# A nanobody against an HTH cro/C1-type domain-containing protein

A tyrosine on a loop between two helices marks one end of the binding site on the target, an HTH cro/C1-type domain-containing protein. All structures and binding effects here are predicted by computer, not measured at the bench.

Target: MLVEIMKTNIKQYRKELKMTQEELAEAVDVTRQTIIALEQGRYNPSLTLAYRVTKALKRRYIEDVFSLEEID

Starting nanobody: EVQLVESGGRLVRTGGSLRLSCAASGRTSSTFDVGWFRQAPGKEREVVAAILLRIGITWHADFVKGRFTISRDNAKNTVYLQMNSLKPEDTAVYYCAANEIIGEGFAEYYWGQGTQVTVSS

Structure prediction before any mutation:
């Protein structure tokens, strides 16, 4: 069984805070390209990165920002 | 490769307690984040708790707040999930996962096969 983090609400929550991708990247100490890749769902974040992004977006719970989907 | 084996799942009554174990073996280093996840029939797998070793934080999902505690025994290379005040809605297959960092905060997830927890009313 393969589980991937395929869906994120990063863009939604980032825009609600009027935050640019660059500002989010600085807040969690990664490059802008990493934020772009994360929003595109190309790679799974580590649990630490998922936590840091969640906090930077002013959300309390990782599951508000990142959803796990099963691949058949 | 990191190999993970969950154990400890069983049938318990509502209000009971249970401790799950996740034994890691194989590769010598540096899975820094370990998490417990669960999946009930017909639902998506959801994160329950995590040890974020690189920043020294344990984290728990809201739906288990105050009831579950994740911990680690480095000598045994084992991560635990202590589950108290169990409710029927906690019924699920519980998985542990380890993160192997592959760059800039991205990770490969290594999953165990899961252990069934059933909470009866």
């Amino acid at each position: 069984m393969l589980v991937e983090i395929m869906k994120t609400n990063i863009k939604q929550y980032r825009k609600e805070l009027k935050m640019t991708q660059e500002e989010l990247a600085e807040a969690v100490d990664v490059t802008r390209q990493t934020i772009i890749a994360l929003e595109q769902g190309r790679y799974n974040p580590s649990l630490t990165l998922a936590y840091r992004v969640t906090k930077a977006l002013k959300r309390r719970y990782i599951e508000d920002v990142f959803s796990l989907e099963e691949i058949d | 490769e990191v190999q993970l084996v969950e154990s400890g799942g069983r049938l318990v009554r509502t209000g009971g307690s249970l401790r799950l174990s996740c034994a890691a073996s194989g590769r010598t280093s540096s899975t820094f984040d370990v998490g417990w996840f669960r999946q009930a029939p017909g639902k998506e797998r959801e994160v329950v708790a995590a040890i974020l070793l690189r920043i020294g934080i344990t984290w728990h999902a809201d739906f288990v707040k105050g009831r579950f505690t994740i911990s680690r025994d480095n000598a045994k290379n084992t991560v635990y999930l202590q589950m108290n005040s169990l409710k029927p809605e906690d019924t699920a297959v519980y998985y542990c996962a380890a993160n192997e960092i592959i760059g800039e905060g991205f990770a490969e997830y290594y999953w165990g096969q899961g252990t069934q927890v059933t909470v009866s009313s």

Numbering is sequential along each chain and follows no antibody scheme. That tyrosine, target Tyr43, meets the binder's CDR3 loop. CDR1 and CDR2 face the target helix carrying Leu47, Thr48 and Tyr51, while the framework reaches target Leu68 and Glu70. Every substitution is in the binder, and each mutant is compared with its parent, the best design so far.

Mutant 1. Val34Trp enlarges a CDR1 residue that only grazes target Leu47. The modelled interaction is essentially unchanged, and the parent stays. Tryptophan also just brushes Leu47, so its extra bulk apparently goes unused.

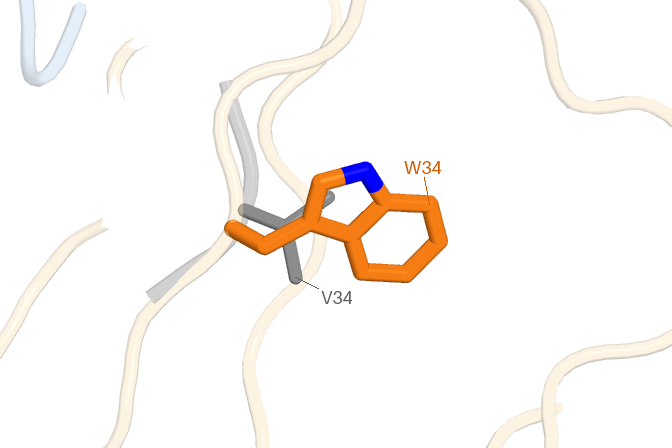
Val34Trp has no target residue near enough to draw; close-ups show old side chains in gray, new ones in orange and target residues in blue. These views use one predicted model apiece and draw its polar contacts as dashes; the discussion ignores those that don't recur across predictions.

Mutant 2. Leu52Pro and Ile55Phe alter two CDR2 residues that rest against target Thr48 and Tyr51, with the leucine also reaching Leu47. The pair is inferior by the score and is dropped. No reliable pose emerges. Proline may distort the loop, or phenylalanine may crowd the helix, but their effects cannot be separated.

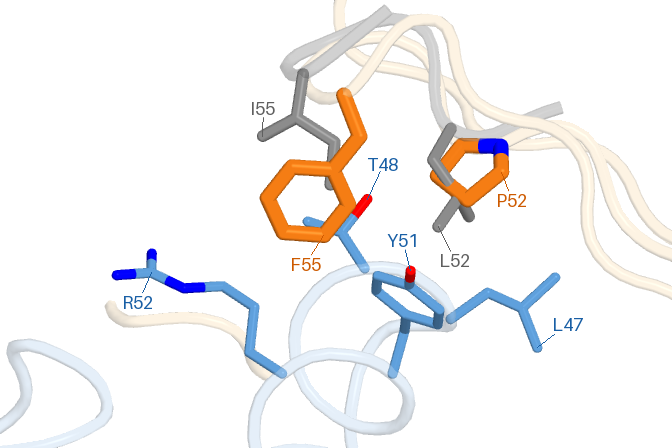
Leu52Pro and Ile55Phe are shown with target Leu47, Thr48, Tyr51 and Arg52.

Mutant 3. Glu104Asp and Glu108Asp shorten two CDR3 acids. Glu104 hydrogen-bonds to target Thr31 and Thr34, while Glu108 has no lasting contact. The modelled interaction gets stronger, and both substitutions are kept. Asp104 retains those bonds, adds one to the Thr31 backbone and meets target Val30, although binder Phe106 loses contact with target Asn44. Asp108 remains unengaged, so a snugger fit at 104 is a plausible but unproven cause.

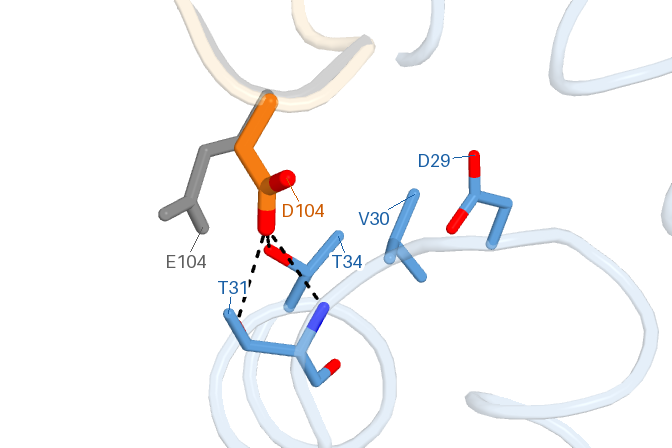
Glu104Asp is shown with target Asp29, Val30, Thr31 and Thr34.

Mutant 4. Asn99Met replaces a small CDR3 amide lying against target Ser46 and Leu47. By the score it is far inferior, so asparagine stays. The binder cannot be placed with confidence; perhaps this spot needs a compact side chain capable of hydrogen bonding.

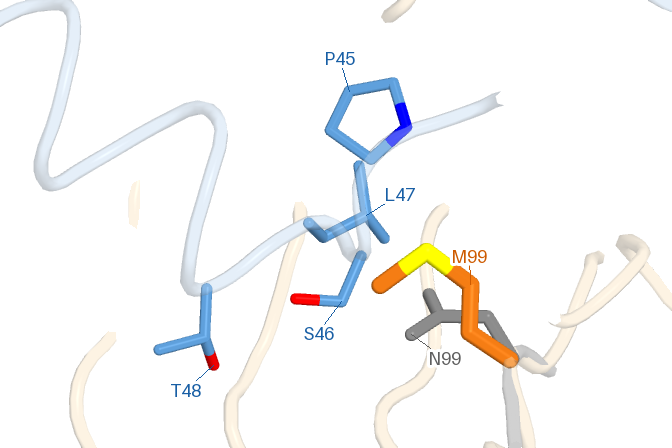
Asn99Met is laid onto the parent's pose beside target Pro45, Ser46, Leu47 and Thr48.

Mutant 5. Phe106Leu removes a CDR3 ring that touches target Thr34, Ala37, Leu38 and Tyr43. This mutant is superior by the score and becomes the parent. Leucine keeps all those partners except Ala37. Binder Ile102 now reaches Tyr43, while binder Asn99 stops packing against target Leu47. A smaller hydrophobic group may let the loop settle around the tyrosine.

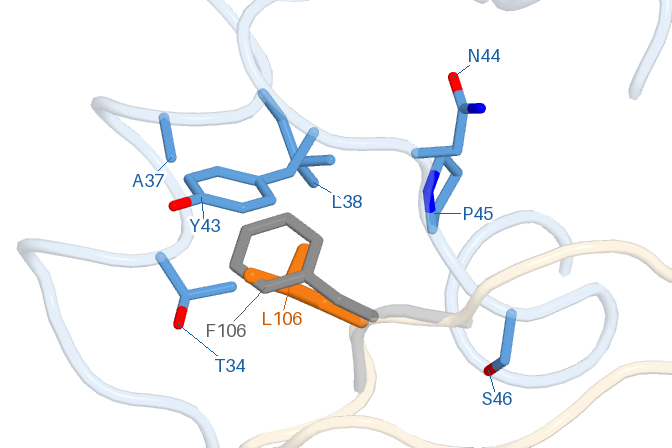
Phe106Leu appears among target residues including Thr34, Ala37, Leu38 and Tyr43.

Mutant 6. Asn99Pro changes the residue that touches target Ser46 and hydrogen-bonds to the Leu47 backbone. The modelled interaction gets much weaker, and the parent stands. No dependable pose is found. Proline, like methionine, lacks the side-chain amide, suggesting that the hydrogen bond matters.

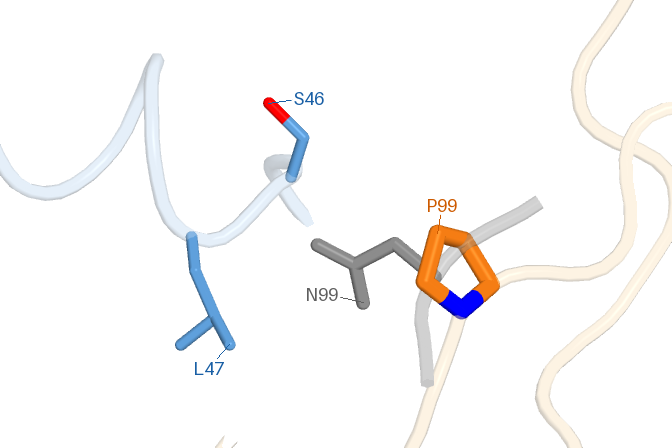
Asn99Pro is laid onto the parent's pose beside target Ser46 and Leu47.

Mutant 7. Arg54Ser in CDR2 accompanies Leu106Gly. The arginine scarcely reaches target Thr48, whereas the leucine nestles against target Thr34, Leu38 and Tyr43. The combination is inferior by the score and is discarded. Ser54 hydrogen-bonds to Thr48, and the CDR3 backbone bonds to Tyr43, but the packing from binder positions 102 and 106 disappears. The new polar contacts seemingly cannot compensate.

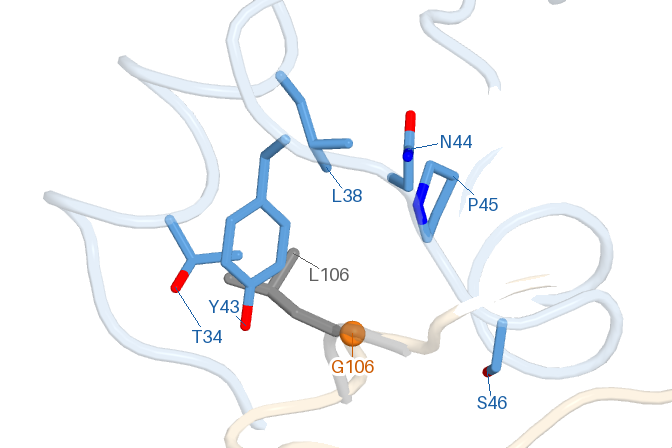
Leu106Gly, one of the pair, appears with target residues including Thr34, Leu38 and Tyr43.

Mutant 8. Leu106Gly alone removes the same side chain from target Thr34, Leu38 and Tyr43. The modelled interaction gets weaker, so leucine remains. Backbone bonds to Tyr43 again form while binder Ile102 loses its hold there. Glycine is thus enough to cause a decline without Arg54Ser, probably by leaving the hydrophobic patch uncovered.

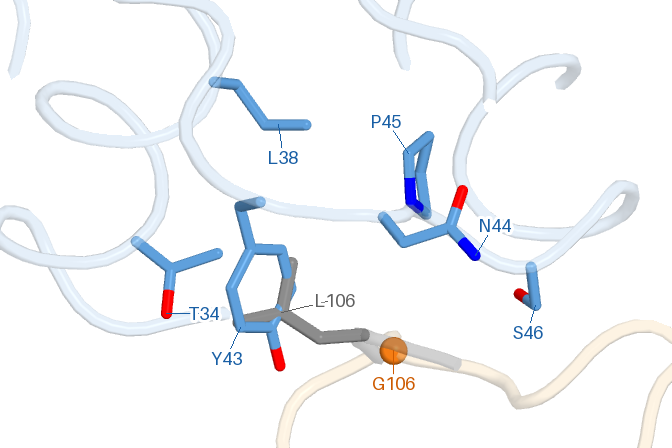
Leu106Gly is shown with target Thr34, Leu38 and Tyr43 through Ser46.

Mutant 9. Leu106Glu puts an acid where leucine meets target Thr34, Leu38 and Tyr43. The result is far inferior by the score and is set aside. There is no trustworthy pose to inspect, but burying a charge against this largely nonpolar patch would be costly.

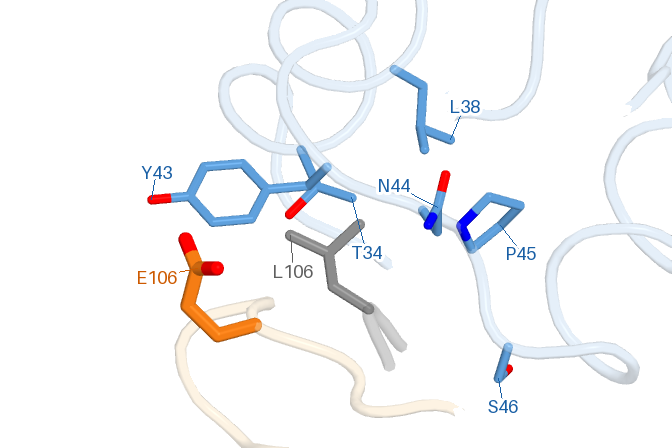
Leu106Glu is laid onto the parent's pose near target Thr34, Leu38 and Tyr43.

Mutant 10. Asp104Ser and Leu106Thr change both the acid bonded to target Thr31 and Thr34 and the leucine beside target Leu38 and Tyr43. The modelled interaction gets much weaker, and neither is kept. The binder's placement is uncertain. Loss of the carboxylate, loss of hydrophobic surface or both could be responsible.

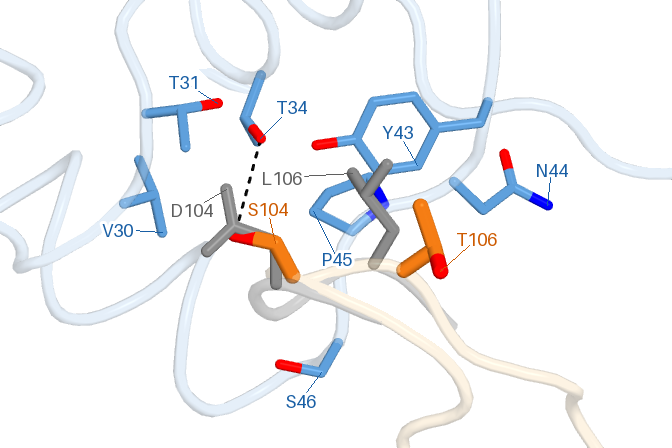
Asp104Ser and Leu106Thr appear with target residues including Val30, Thr31, Thr34 and Tyr43.

Mutant 11. Tyr109Asp replaces a CDR3 tyrosine that lies against target Met6, Asn44 and Leu47 and hydrogen-bonds to the Pro45 backbone. It proves far inferior by the score, and tyrosine stays. The binder adopts a different pose, with Asp109 merely skimming target Lys55. The tyrosine may help fix the binder's orientation.

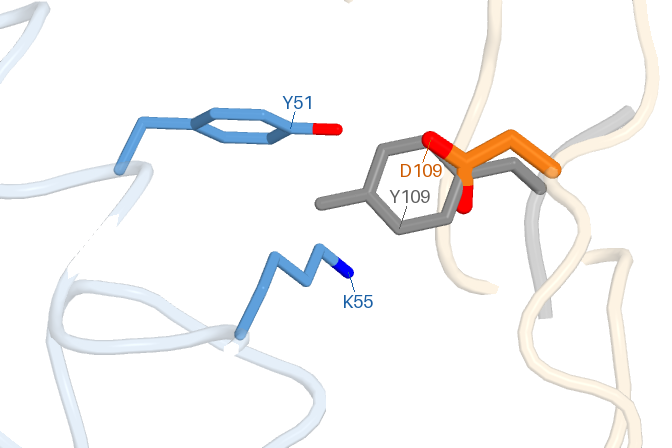
Tyr109Asp is shown near target Tyr51 and Lys55, with the parent laid onto the mutant's pose.

Mutant 12. Tyr109Met offers a flexible hydrophobic chain in place of the ring against target Met6, Asn44 and Leu47. The modelled interaction gets far weaker, leaving the parent in place. Methionine finds no stable partner, and binder Trp59 and Asp62 also lose contacts. Hydrophobicity alone seems insufficient: the ring, its hydroxyl or both are probably needed.

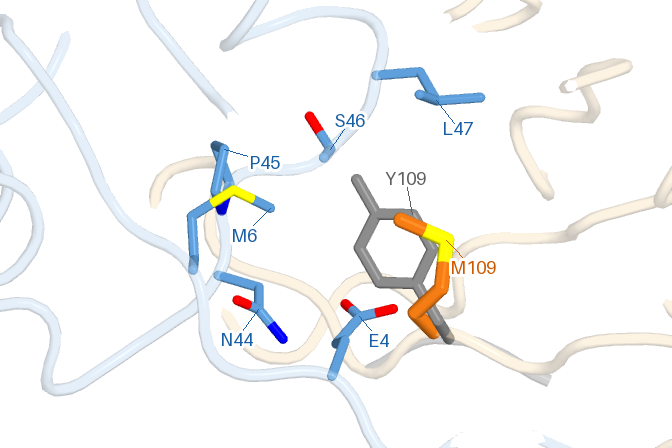
Tyr109Met appears with target residues including Met6, Asn44, Pro45 and Leu47.

Mutant 13. Ala50Ile and Trp59Tyr both lie in CDR2. The alanine hardly meets target Leu47, and the tryptophan covers target Tyr51, Tyr61, Ile62 and Glu63. Superior by the score, this mutant becomes the parent. Ile50 presses against Leu47, while Tyr59 keeps most of the ring contacts and hydrogen-bonds to Glu63 and the Ile62 backbone. Binder Tyr109 also gains a bond to the Leu47 backbone. Fuller packing and added polar contacts may both contribute.

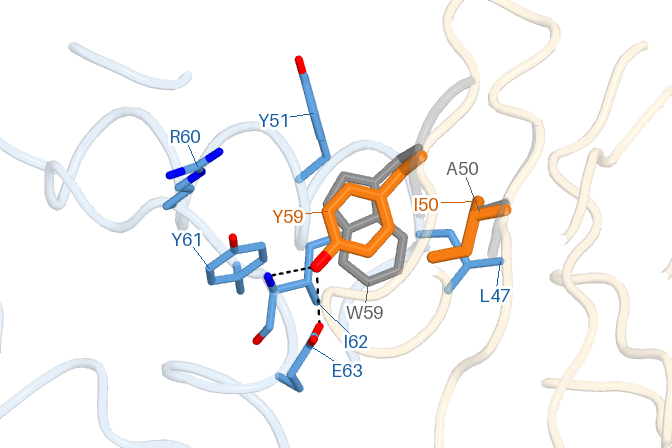
Ala50Ile and Trp59Tyr appear with target residues including Leu47, Tyr51, Tyr61, Ile62 and Glu63.

Mutant 14. Val34Leu and Ile101Tyr enlarge residues that lightly touch target Leu47 and Ser46, respectively. The mutant is about level by the score, so the parent is retained. Neither new side chain engages the target steadily, and gains and losses elsewhere may cancel.

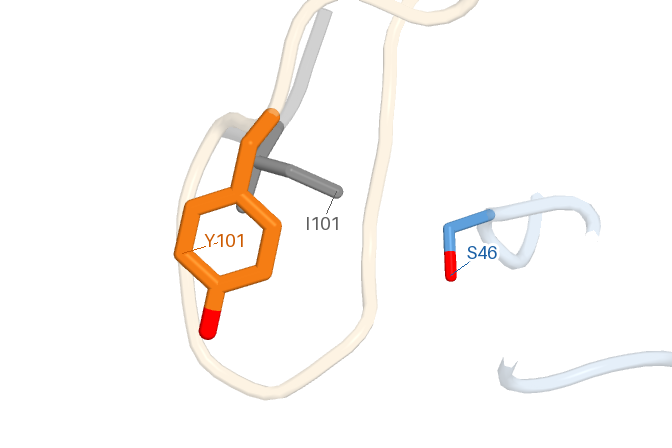
Ile101Tyr is shown with target Ser46.

Mutant 15. Tyr59Arg puts a positive charge in place of the tyrosine contacting target Tyr51, Tyr61, Ile62 and Glu63. The modelled interaction gets weaker, and tyrosine is kept. Arginine leans on Tyr51 and hydrogen-bonds to it, but loses the other partners and forms no salt bridge with Glu63. An aromatic ring appears to span this surface better.

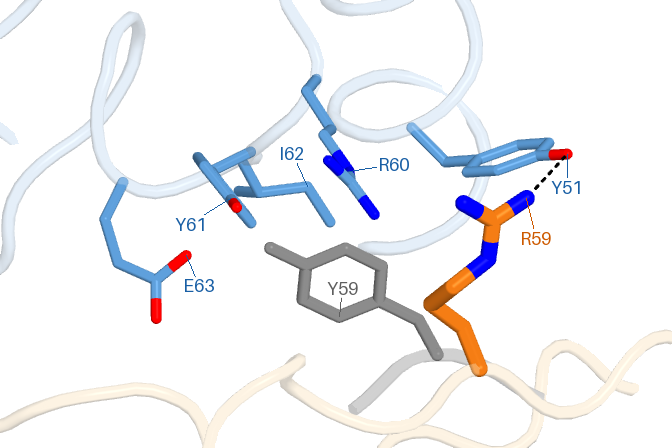
Tyr59Arg is shown with target Tyr51 and Arg60 through Glu63.

Mutant 16. Leu106Trp enlarges the side chain facing target Thr34, Leu38 and Tyr43. It is inferior by the score and is not adopted. Tryptophan additionally reaches target Ala37, Asn44 and Pro45, but binder Ile102, Tyr109 and Trp111 lose contact with target Tyr43, Met6 and Glu4, respectively. Its bulk probably displaces useful neighbours.

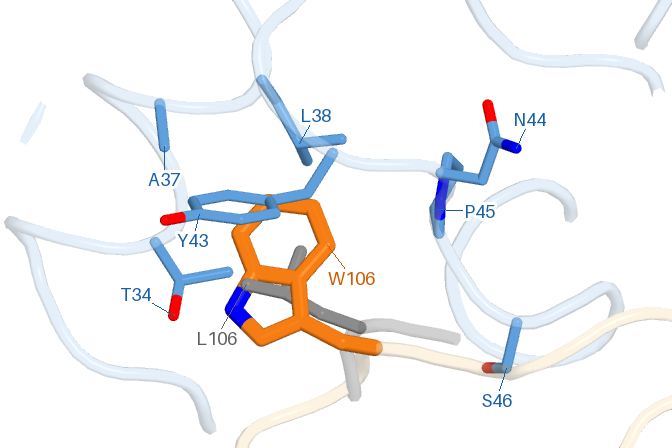
Leu106Trp is shown with target Thr34, Ala37, Leu38 and Tyr43 through Ser46.

The best design is mutant 13, carrying Ala50Ile, Trp59Tyr, Glu104Asp, Phe106Leu and Glu108Asp. Its modelled interaction is far stronger than the starting nanobody's, and its interface is predicted with moderate confidence.

Final nanobody: EVQLVESGGRLVRTGGSLRLSCAASGRTSSTFDVGWFRQAPGKEREVVAIILLRIGITYHADFVKGRFTISRDNAKNTVYLQMNSLKPEDTAVYYCAANEIIGDGLADYYWGQGTQVTVSS

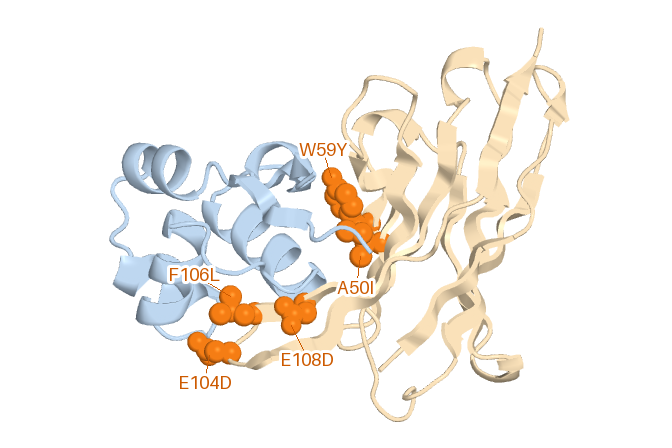
The final complex shows the target in pale blue, the binder in pale orange and the substituted side chains as orange spheres.

The predictions favor a CDR3 fitted closely along target Tyr43 to Leu47. Binder position 106 prefers a medium hydrophobic side chain, with leucine ahead of larger rings, glycine and glutamate. Asparagine at 99 and tyrosine at 109 supply hydrogen bonds to the target backbone, and every replacement tried greatly weakens predicted binding.

They also favor aspartate at 104 beside target Thr31 and Thr34, isoleucine at 50 against target Leu47, and tyrosine at 59 between target Tyr51 and Glu63, although each arrives in a paired substitution. They argue against arginine at 59 and against Leu52Pro combined with Ile55Phe, and they show no benefit from the larger residues tried at binder positions 34 and 101.